User: The target is bacterial ADP-ribosylation/crystallin J1: MIAPTRLYRPVGEAELALIEAAGWRAFPPRLAEQPIFYPVLNFEYAEQIARDWNSKHEDAGVGYVVEFDLTGDPTGRWPVQIAGGRTHQELWVPAEELDAFNELIDGKIRLSATYREGRMVGKAE

The starting antibody Fv, numbered sequentially along each chain: VH: QVQLVQSGGGVVQPGRSLKLSCLASGYSITNYIMNWVKQRPGRGLEWIGRILVKSGKTHYNQDFKDRFTISRDKSKNTLYLQMNSLRPEDTAVYYCARILKRWIADWGQGTLVTVSS VL: DIQMTQSPSTLSASVGDRVTITCKASENINSFLSWYQQKPGKAPKLLIYGASNLETGVPSRFSGSGSGTDFTLTISSLQPDDFATYYCGQIYSVPFTFGQGTKVEVK

The two are predicted to dock like this:
């Protein structure tokens, strides 16, 4: 049966600021050279990226995991892709379909965890 | 079409300096991490360092930190490698490369530097 | 610094062979590993990113596996175009480092 779909996304300082500016209801448009939006299906995969890439290699020295719920099952439209080990599950949402994806978001996008220089510095309940 | 076109190599005497250039086309380098990688003849790849182009912040392999400097000119969409106090072991092909999405994905064609008397 | 050790350094193989190259990191790099192919006179070419993901345009006979410290590149049926030198590289922490390379040559 269909379970509630919770998704995660690793974001840096700039993307988090844009999410906040949108009232925590939408992800920002993609840059032309970045044509795919990659939400991920598990916290551990998002954490790996936010902790080990964003917080270590981006200018702000910080990475975040955000979480959000969808009103429907997104996998019929955007099939699950496995990007490494079995927990590395993500959706590949084309940039031109991001508006449709954002409309499925149920409630607000929420800050789940914060990382600085490769270490967790905050976790939401 | 994304392309990194390198220039500035050649034959130089030990102790001299040389500045390599890497011109990007098809995108602006401003929002990317750019890298330099060394490859001695018949040897493997050795990362020299990177620059976060927007801020200008750099990180270096300690083996190169004292003699090599990475810089850029955002208005010319160009990455540079300044090499000082050159030694015979600096004889190598030098690559510039872009990190895309979290991976070193785009490489320039390479520039040969030969340090010889 | 994270040391990347490839095995073997040189591999003799025939067209049609299954080829396996290993890469070992001196500490956990999760899946922040890529595989590159390099032919003489050419720049390295990204084959595999994130340990197991094929780059666009790379033939499906190439595959990657592993996480943590032990990684494998496999060519399921070697083709003439596959004779080259292969490198693993980690982007987990600076300084970024590469394996010493594996030359795949005609048997």
């Amino acid at each position: 049966m269909i379970a509630p779909t919770r998704l995660y996304r690793p974001v840096g300082e700039a993307e988090l600021a844009l999410i906040e500016a949108a009232g925590w209801r939408a992800f920002p448009p993609r840059l032309a050279e970045q044509p795919i939006f990659y939400p991920v299906l598990n916290f551990e995969y998002a954490e790996q990226i936010a902790r080990d890439w964003n917080s270590k290699h981006e200018d702000a020295g910080v990475g975040y995991v955000v979480e959000f719920d969808l009103t429907g099952d997104p996998t019929g439209r955007w099939p699950v892709q496995i990007a490494g080990g079995r927990t590395h599950q993500e959706l590949w949402v084309p940039a031109e379909e991001l508006d449709a994806f954002n409309e499925l978001i149920d409630g607000k996008i929420r800050l789940s965890a914060t990382y600085r220089e490769g270490r967790m510095v905050g976790k939401a309940e | 079409q994304v392309q990194l076109v390198q220039s500035g190599g050649g034959v130089v005497q030990p102790g001299r300096s040389l500045k390599l250039s890497c011109l990007a086309s098809g995108y602006s380098i401003t929002n990317y991490i750019m890298n330099w990688v060394k490859q001695r003849p018949g040897r493997g790849l050795e990362w020299i360092g990177r620059i976060l182009v927007k801020s200008g912040k750099t990180h270096y392999n300690q083996d190169f930190k004292d003699r090599f400097t990475i810089s850029r000119d955002k208005s010319k969409n160009t990455l540079y490698l300044q090499m000082n106090s050159l030694r015979p072991e600096d004889t190598a092909v030098y690559y510039c490369a872009r990190i895309l999405k979290r991976w070193i994905a785009d490489w320039g064609q390479g520039t040969l530097v030969t340090v010889s008397s | 610094d994270i040391q990347m050790t490839q095995s073997p350094s040189t591999l003799s193989a025939s067209v049609g062979d299954r080829v396996t190259i290993t890469c070992k990191a001196s500490e956990n790099i999760n899946s922040f590993l890529s595989w590159y192919q390099q032919k003489p006179g050419k720049a390295p070419k990204l084959l595999i990113y994130g340990a197991s993901n094929l780059e666009t345009g790379v033939p499906s006979r190439f595959s990657g596996s592993g996480s943590g410290t032990d990684f494998t590149l496999t060519i399921s049926s070697l083709q003439p175009d596959d004779f080259a030198t292969y490198y693993c590289g980690q982007i987990y922490s600076v300084p970024f480092t590469f394996g010493q390379g594996t030359k795949v040559e005609v048997k």

All structures and binding effects discussed here are computed, not measured.

For the first round, rate heavy Lys101 to Arg: helps, hurts, or neutral?

Model: It is predicted to help. Lysine at this CDR-H3 position packs against target Tyr38. Arginine keeps that contact and adds a salt bridge to target Glu90, probably because its broad, charged tip reaches farther. This variant becomes the parent.

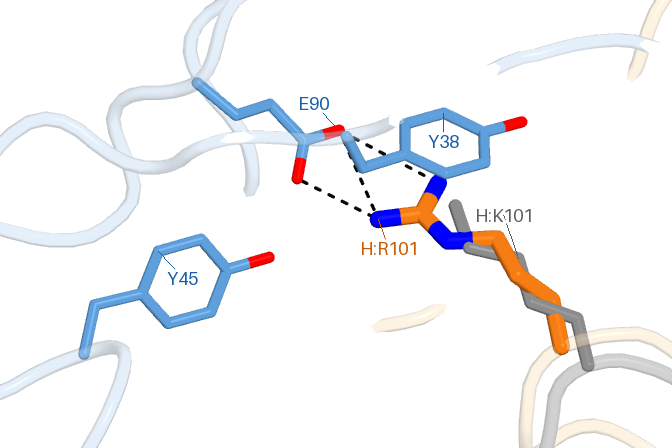
Heavy Lys101 to Arg near target Tyr38, Tyr45 and Glu90, with the old side chain gray, the new one orange and target residues blue. In every panel, a dashed line is a polar contact in that particular model; only those that persist from model to model count as bonds in the text.

User: Estimate whether heavy Tyr32 to Glu with heavy Leu52 to Glu improves, impairs, or maintains binding.

Model: It likely impairs binding severely. In the parent, heavy Tyr32 in CDR-H1 rests on target Glu33, and heavy Leu52 in CDR-H2 on target Glu58 and Asp59. The variant cannot be placed reliably. Both substitutions put negative charge beside acidic loops, so repulsion is plausible. The parent stays.

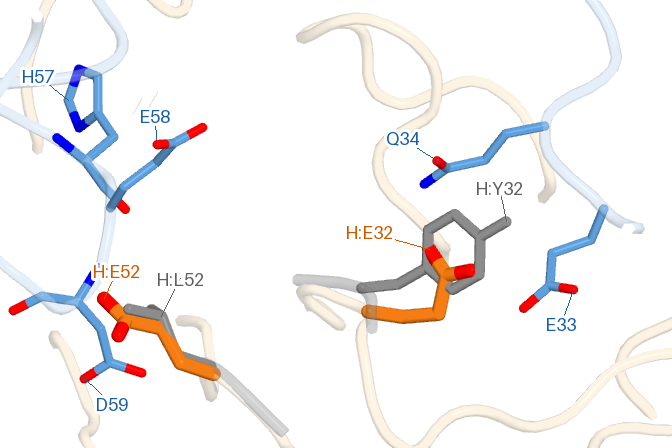
Heavy Tyr32 to Glu and Leu52 to Glu, overlaid on the parent's pose near target Glu33, Glu58 and Asp59.

User: What's the verdict on light Ser52 to Asp?

Model: Neutral, with predicted binding about the same. This CDR-L2 serine hydrogen-bonds to the backbone of target Gly84. Aspartate loses the bond but still lies against the glycine, suggesting that the bond contributes little. The substitution is not kept.

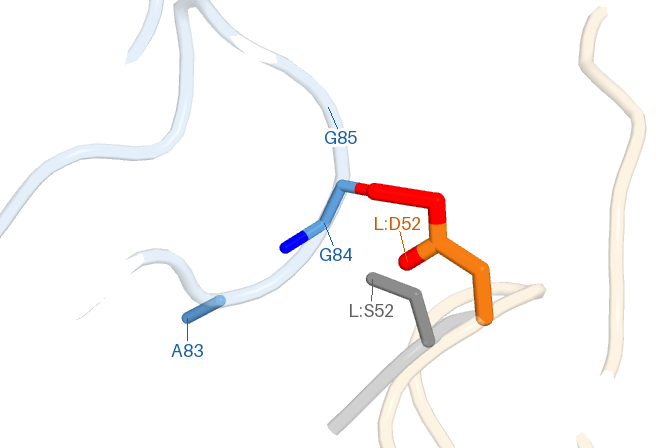
Light Ser52 to Asp beside target Ala83, Gly84 and Gly85.

User: Is heavy Leu52 to Arg with light Tyr49 to Phe likely to strengthen binding?

Model: No, it probably weakens it. The arginine forms a salt bridge with target Asp59 but gives up leucine's packing on target Glu58, and heavy Ile33 loses contact with target Trp53. In the light framework, Tyr49 grazes target Trp92, whereas phenylalanine makes no lasting contact. The lost packing may outweigh the new charge pair. Neither substitution is kept.

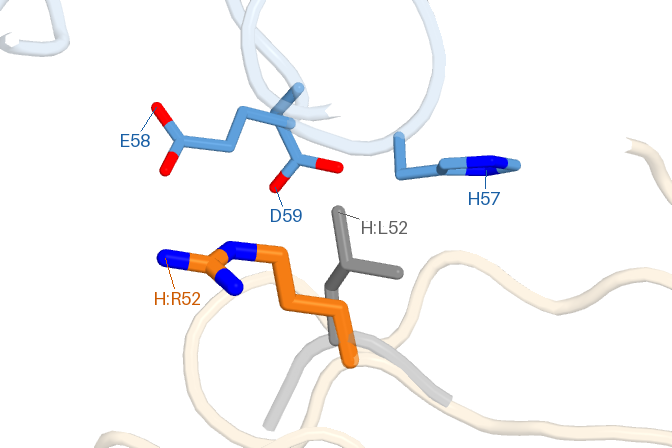
Heavy Leu52 to Arg near target His57, Glu58 and Asp59.

User: Does heavy Arg101 to Ser with heavy Arg102 to Met make this a better binder?

Model: No, a worse one by prediction. Serine loses both the packing on target Tyr38 and the salt bridge to target Glu90. Methionine covers target Ile49 and Trp53 much as arginine does. That points toward heavy position 101, though the pair does not isolate it. The parent is unchanged.

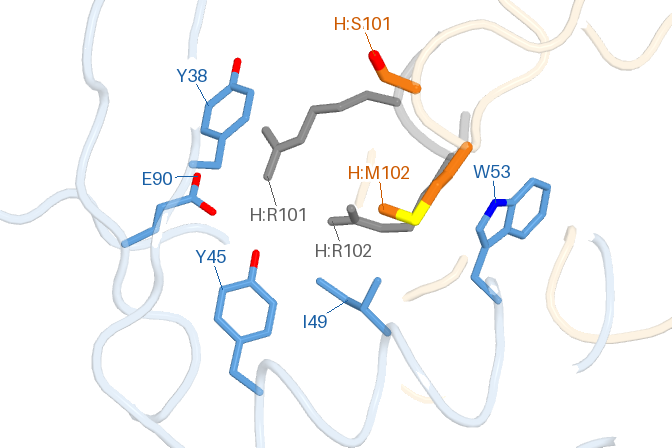
Heavy Arg101 to Ser and Arg102 to Met with target Tyr38, Tyr45, Ile49, Trp53 and Glu90.

User: Rate heavy Ser28 to Gly with light Phe96 to Val: helps, hurts, or neutral?

Model: The prediction is that it hurts. Heavy position 28 in CDR-H1 only brushes target Glu33 with either residue. Light Phe96 in CDR-L3 packs against target Trp53 and His57, and valine holds neither. Losing a ring against these helical aromatics is the likelier cause. Both substitutions are dropped.

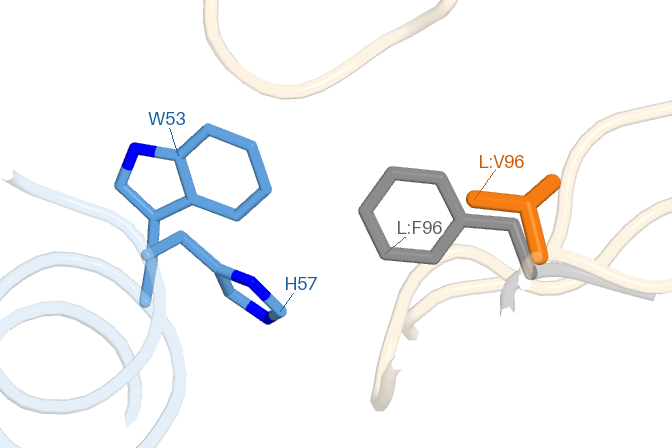
Light Phe96 to Val beside target Trp53 and His57.

User: Estimate how heavy Arg101 to Ser with light Asn53 to Thr affects binding.

Model: It likely impairs it greatly. The parent's heavy Arg101 engages target Tyr38 and Glu90, while light Asn53 in CDR-L2 rests on target Ala83. No trustworthy pose emerges for the variant. Removing the arginine again looks costly, but the contacts cannot explain why this pair fares so badly. The parent stands.

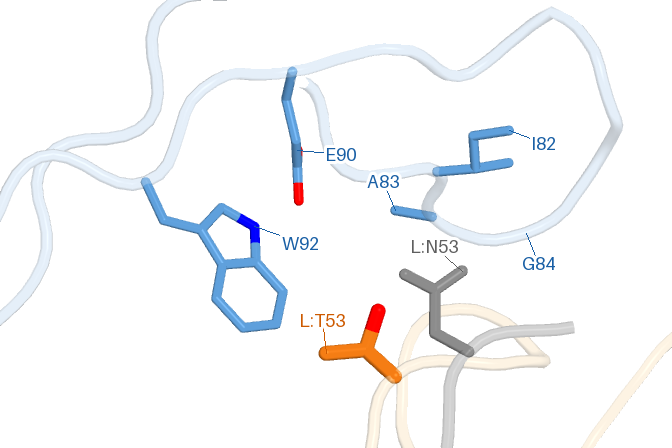
Light Asn53 to Thr near target Ile82, Ala83, Gly84, Glu90 and Trp92.

User: What's the verdict on light Phe32 to Tyr with light Ile91 to Thr?

Model: Favourable: predicted binding improves. In CDR-L1, tyrosine keeps phenylalanine's packing on target Gln48 and Trp53, though not on Asp52. In CDR-L3, isoleucine packs on target Trp53 and makes a backbone hydrogen bond to His57, while threonine only skims them. Heavy Arg102 gains a hydrogen bond to target Tyr45. The pair may let the loops settle differently against the helix, but neither substitution can take the credit alone. Both enter the parent.

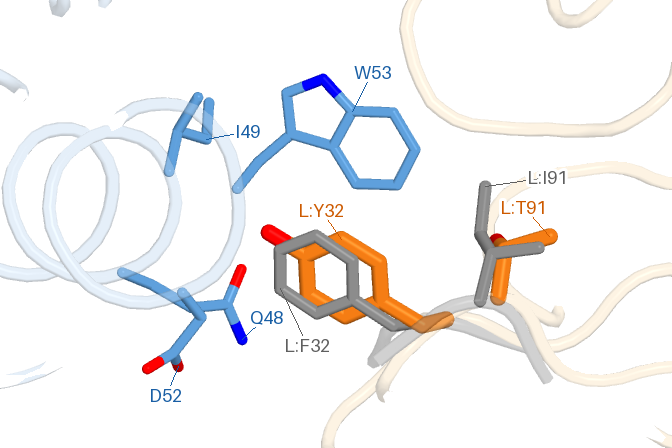
Light Phe32 to Tyr and Ile91 to Thr with target Gln48, Ile49, Asp52 and Trp53.

User: Is heavy Arg102 to Gly with light Tyr32 to Ile likely to strengthen binding?

Model: No, it probably weakens it greatly. Glycine gives up the bond to target Tyr45 and the packing on target Ile49 and Trp53. The isoleucine touches target Gln48 and Asp52 but also leaves Trp53. Other contacts shift, with heavy Trp103 reaching target Ile49 and light Tyr49 bonding to target Glu90, yet these apparently cannot make up for uncovering the tryptophan. The parent is retained.

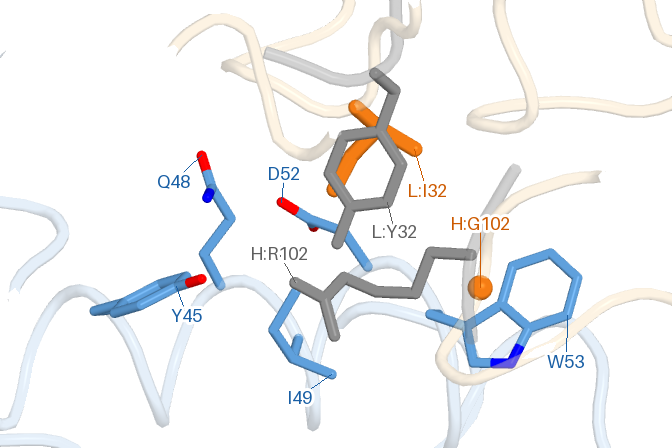
Heavy Arg102 to Gly and light Tyr32 to Ile with target Tyr45, Gln48, Ile49, Asp52 and Trp53.

User: Does light Tyr32 to Thr with light Thr91 to Ile make a better binder?

Model: No, the model expects a worse one. Isoleucine regains its contacts with target Trp53 and His57, but the small threonine loses the ring's hold on target Gln48 and Trp53. Heavy Arg102 also loses its bond to target Tyr45. New hydrogen bonds from light Asn53 to target Ala83 and light Ser93 to target Lys56 do not rescue it, suggesting that light position 32 needs its ring. Neither substitution carries forward.

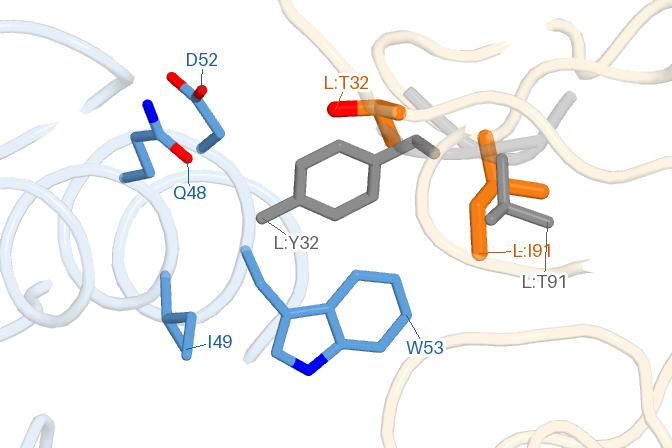
Light Tyr32 to Thr and Thr91 to Ile with target Gln48, Ile49, Asp52 and Trp53.

User: Rate heavy Ser55 to Asp: helps, hurts, or neutral?

Model: It is predicted to hurt badly. This CDR-H2 serine hydrogen-bonds to target Asp59, and with aspartate the complex has no dependable pose. Replacing a hydroxyl donor with a carboxylate probably turns attraction into repulsion. Serine stays.

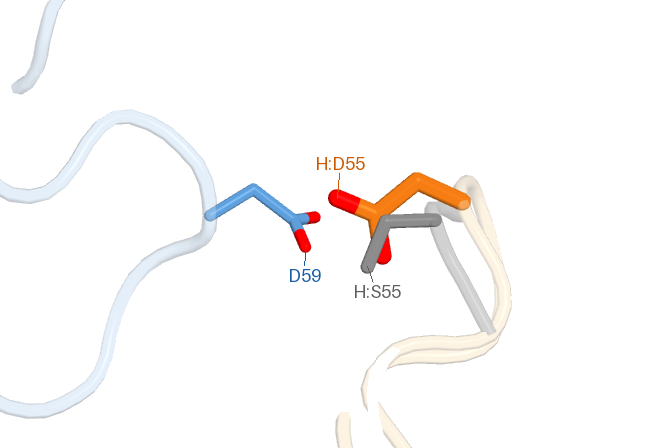
Heavy Ser55 to Asp, overlaid on the parent's pose beside target Asp59.

User: Estimate the effect of heavy Leu100 to Asn with light Asn53 to Ser.

Model: It likely improves binding. Heavy position 100 in CDR-H3 makes no persistent target contact before or after. The light serine trades packing on target Ala83 for glancing contact with target Ile82, Ala83 and Gly84, and heavy Tyr32 gains a hydrogen bond to target Glu33. These small changes do not clearly explain the gain or assign it to either substitution. Both join the parent.

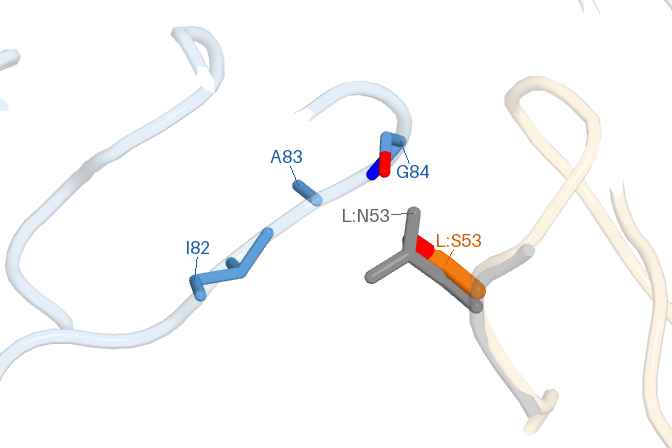
Light Asn53 to Ser beside target Ile82, Ala83 and Gly84.

User: What's the verdict on heavy Arg101 to Lys?

Model: Unfavourable, with weaker predicted binding. Lysine still packs on target Tyr38, but the salt bridge to target Glu90 disappears. This mirrors the first round and suggests that positive charge alone is insufficient without arginine's reach and shape. Arginine stays.

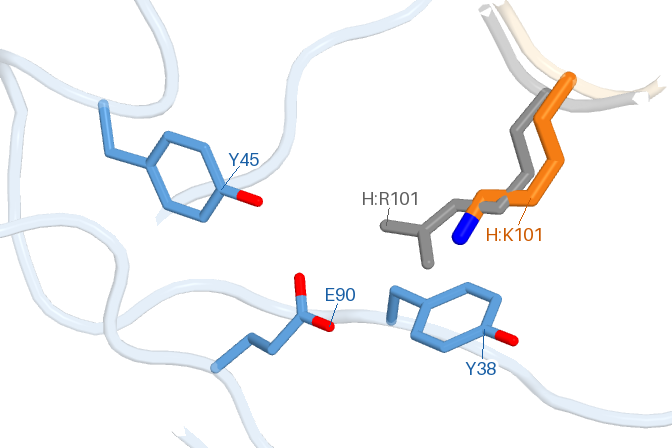
Heavy Arg101 to Lys near target Tyr38, Tyr45 and Glu90.

User: Is heavy Arg50 to Tyr with light Tyr49 to Gln likely to strengthen binding?

Model: No, it probably weakens it. Tyrosine in CDR-H2 preserves arginine's hydrogen bond to target His57 but removes a positive charge near the acidic loop that follows. Glutamine loses the faint contact with target Trp92. Light Tyr32 picks up target Gln48, while heavy Ile33 slips off target Trp53, as in the other round that replaces light Tyr49. Either substitution could be responsible, and neither is kept.

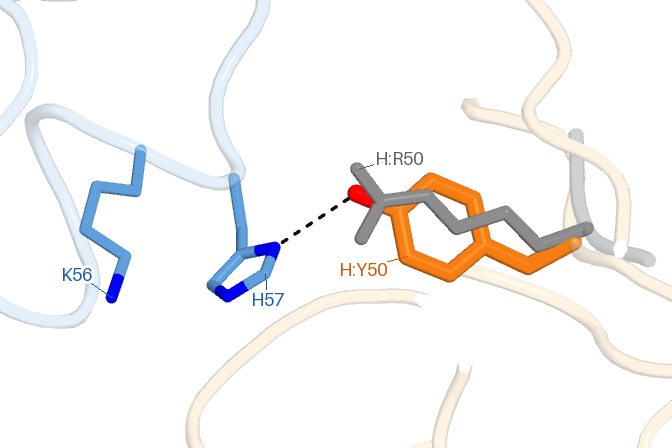
Heavy Arg50 to Tyr beside target Lys56 and His57.

User: Does heavy Ile33 to Ser with heavy Arg102 to Ile make a better binder?

Model: No, a far worse one in the predictions. Serine in CDR-H1 loses the packing on target Trp53 and His57. The new isoleucine covers target Ile49 and Trp53 but cannot hydrogen-bond to Tyr45. Light Tyr32 also shifts from target Trp53 to Gln48. Added contacts from heavy Lys54 and Ser55 to target Asp59 seem poor compensation for the thinner packing around the tryptophan. The parent stays.

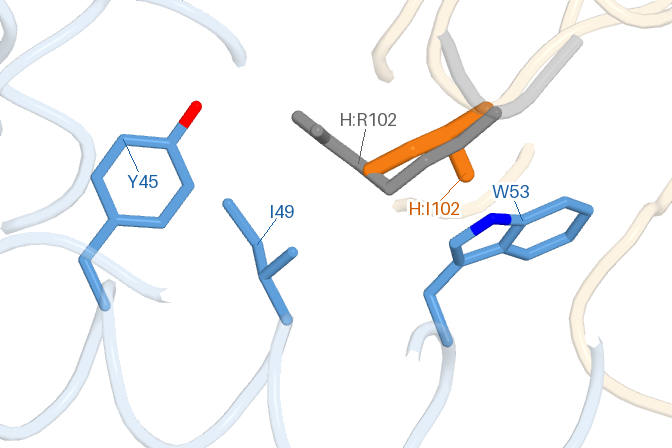
Heavy Arg102 to Ile with target Tyr45, Ile49 and Trp53.

User: Rate heavy Arg50 to Glu: helps, hurts, or neutral?

Model: It is expected to hurt severely. Arginine hydrogen-bonds to target His57, whereas the glutamate variant yields no convincing pose. Reversing the charge probably disrupts that bond and repels nearby target Glu58 and Asp59. Arginine is retained.

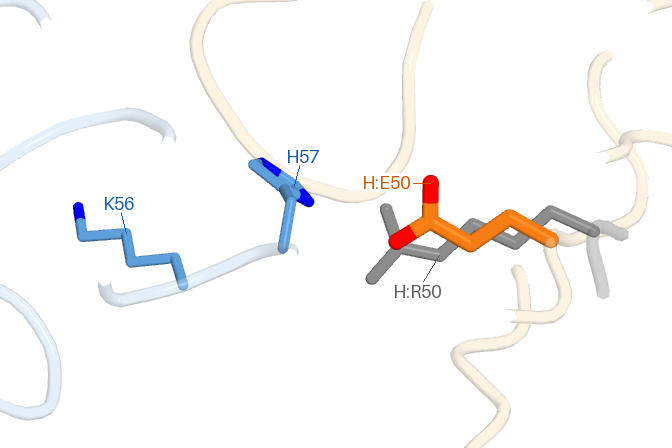
Heavy Arg50 to Glu, shown with target Lys56 and His57.

User: Which design is best overall, and what does this target want?

Model: The best is the parent from round twelve, carrying heavy Leu100 to Asn and Lys101 to Arg, plus light Phe32 to Tyr, Asn53 to Ser and Ile91 to Thr. It is predicted to bind far better than the start, with a confidently modelled interface.

Its sequence is: VH: QVQLVQSGGGVVQPGRSLKLSCLASGYSITNYIMNWVKQRPGRGLEWIGRILVKSGKTHYNQDFKDRFTISRDKSKNTLYLQMNSLRPEDTAVYYCARINRRWIADWGQGTLVTVSS VL: DIQMTQSPSTLSASVGDRVTITCKASENINSYLSWYQQKPGKAPKLLIYGASSLETGVPSRFSGSGSGTDFTLTISSLQPDDFATYYCGQTYSVPFTFGQGTKVEVK

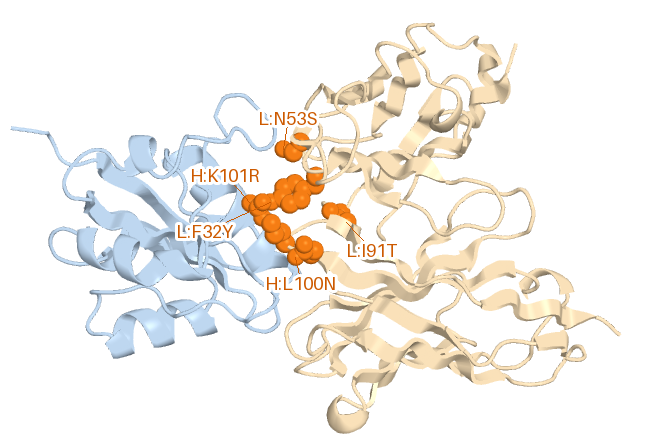
The whole final complex, with the target pale blue, the binder pale orange and side chains that differ from the start as orange spheres.

The predictions favour close packing around target Trp53, supplied by aliphatic heavy Ile33 and Ile99, aromatic light Tyr32 and Phe96, and the long side chain of heavy Arg102, which also bonds to target Tyr45. The clearest single preference is arginine at heavy 101, lying on target Tyr38 and pairing with Glu90.

Around that core, they favour hydrogen-bonding partners: heavy Arg50 for target His57, heavy Ser55 for target Asp59, and heavy Tyr32 for target Glu33. Light Asn30 and Tyr92 hold the helix around target Asp52, though neither is varied.

They disfavour shrinking the side chains around target Trp53 and His57, with light Ile91 to Thr a tolerated exception, although that evidence comes from paired substitutions. Above all, they argue against acidic residues in CDR-H2 facing the target's His57 to Asp59 stretch, even though aspartate is tolerated at light 52 beside target Gly84.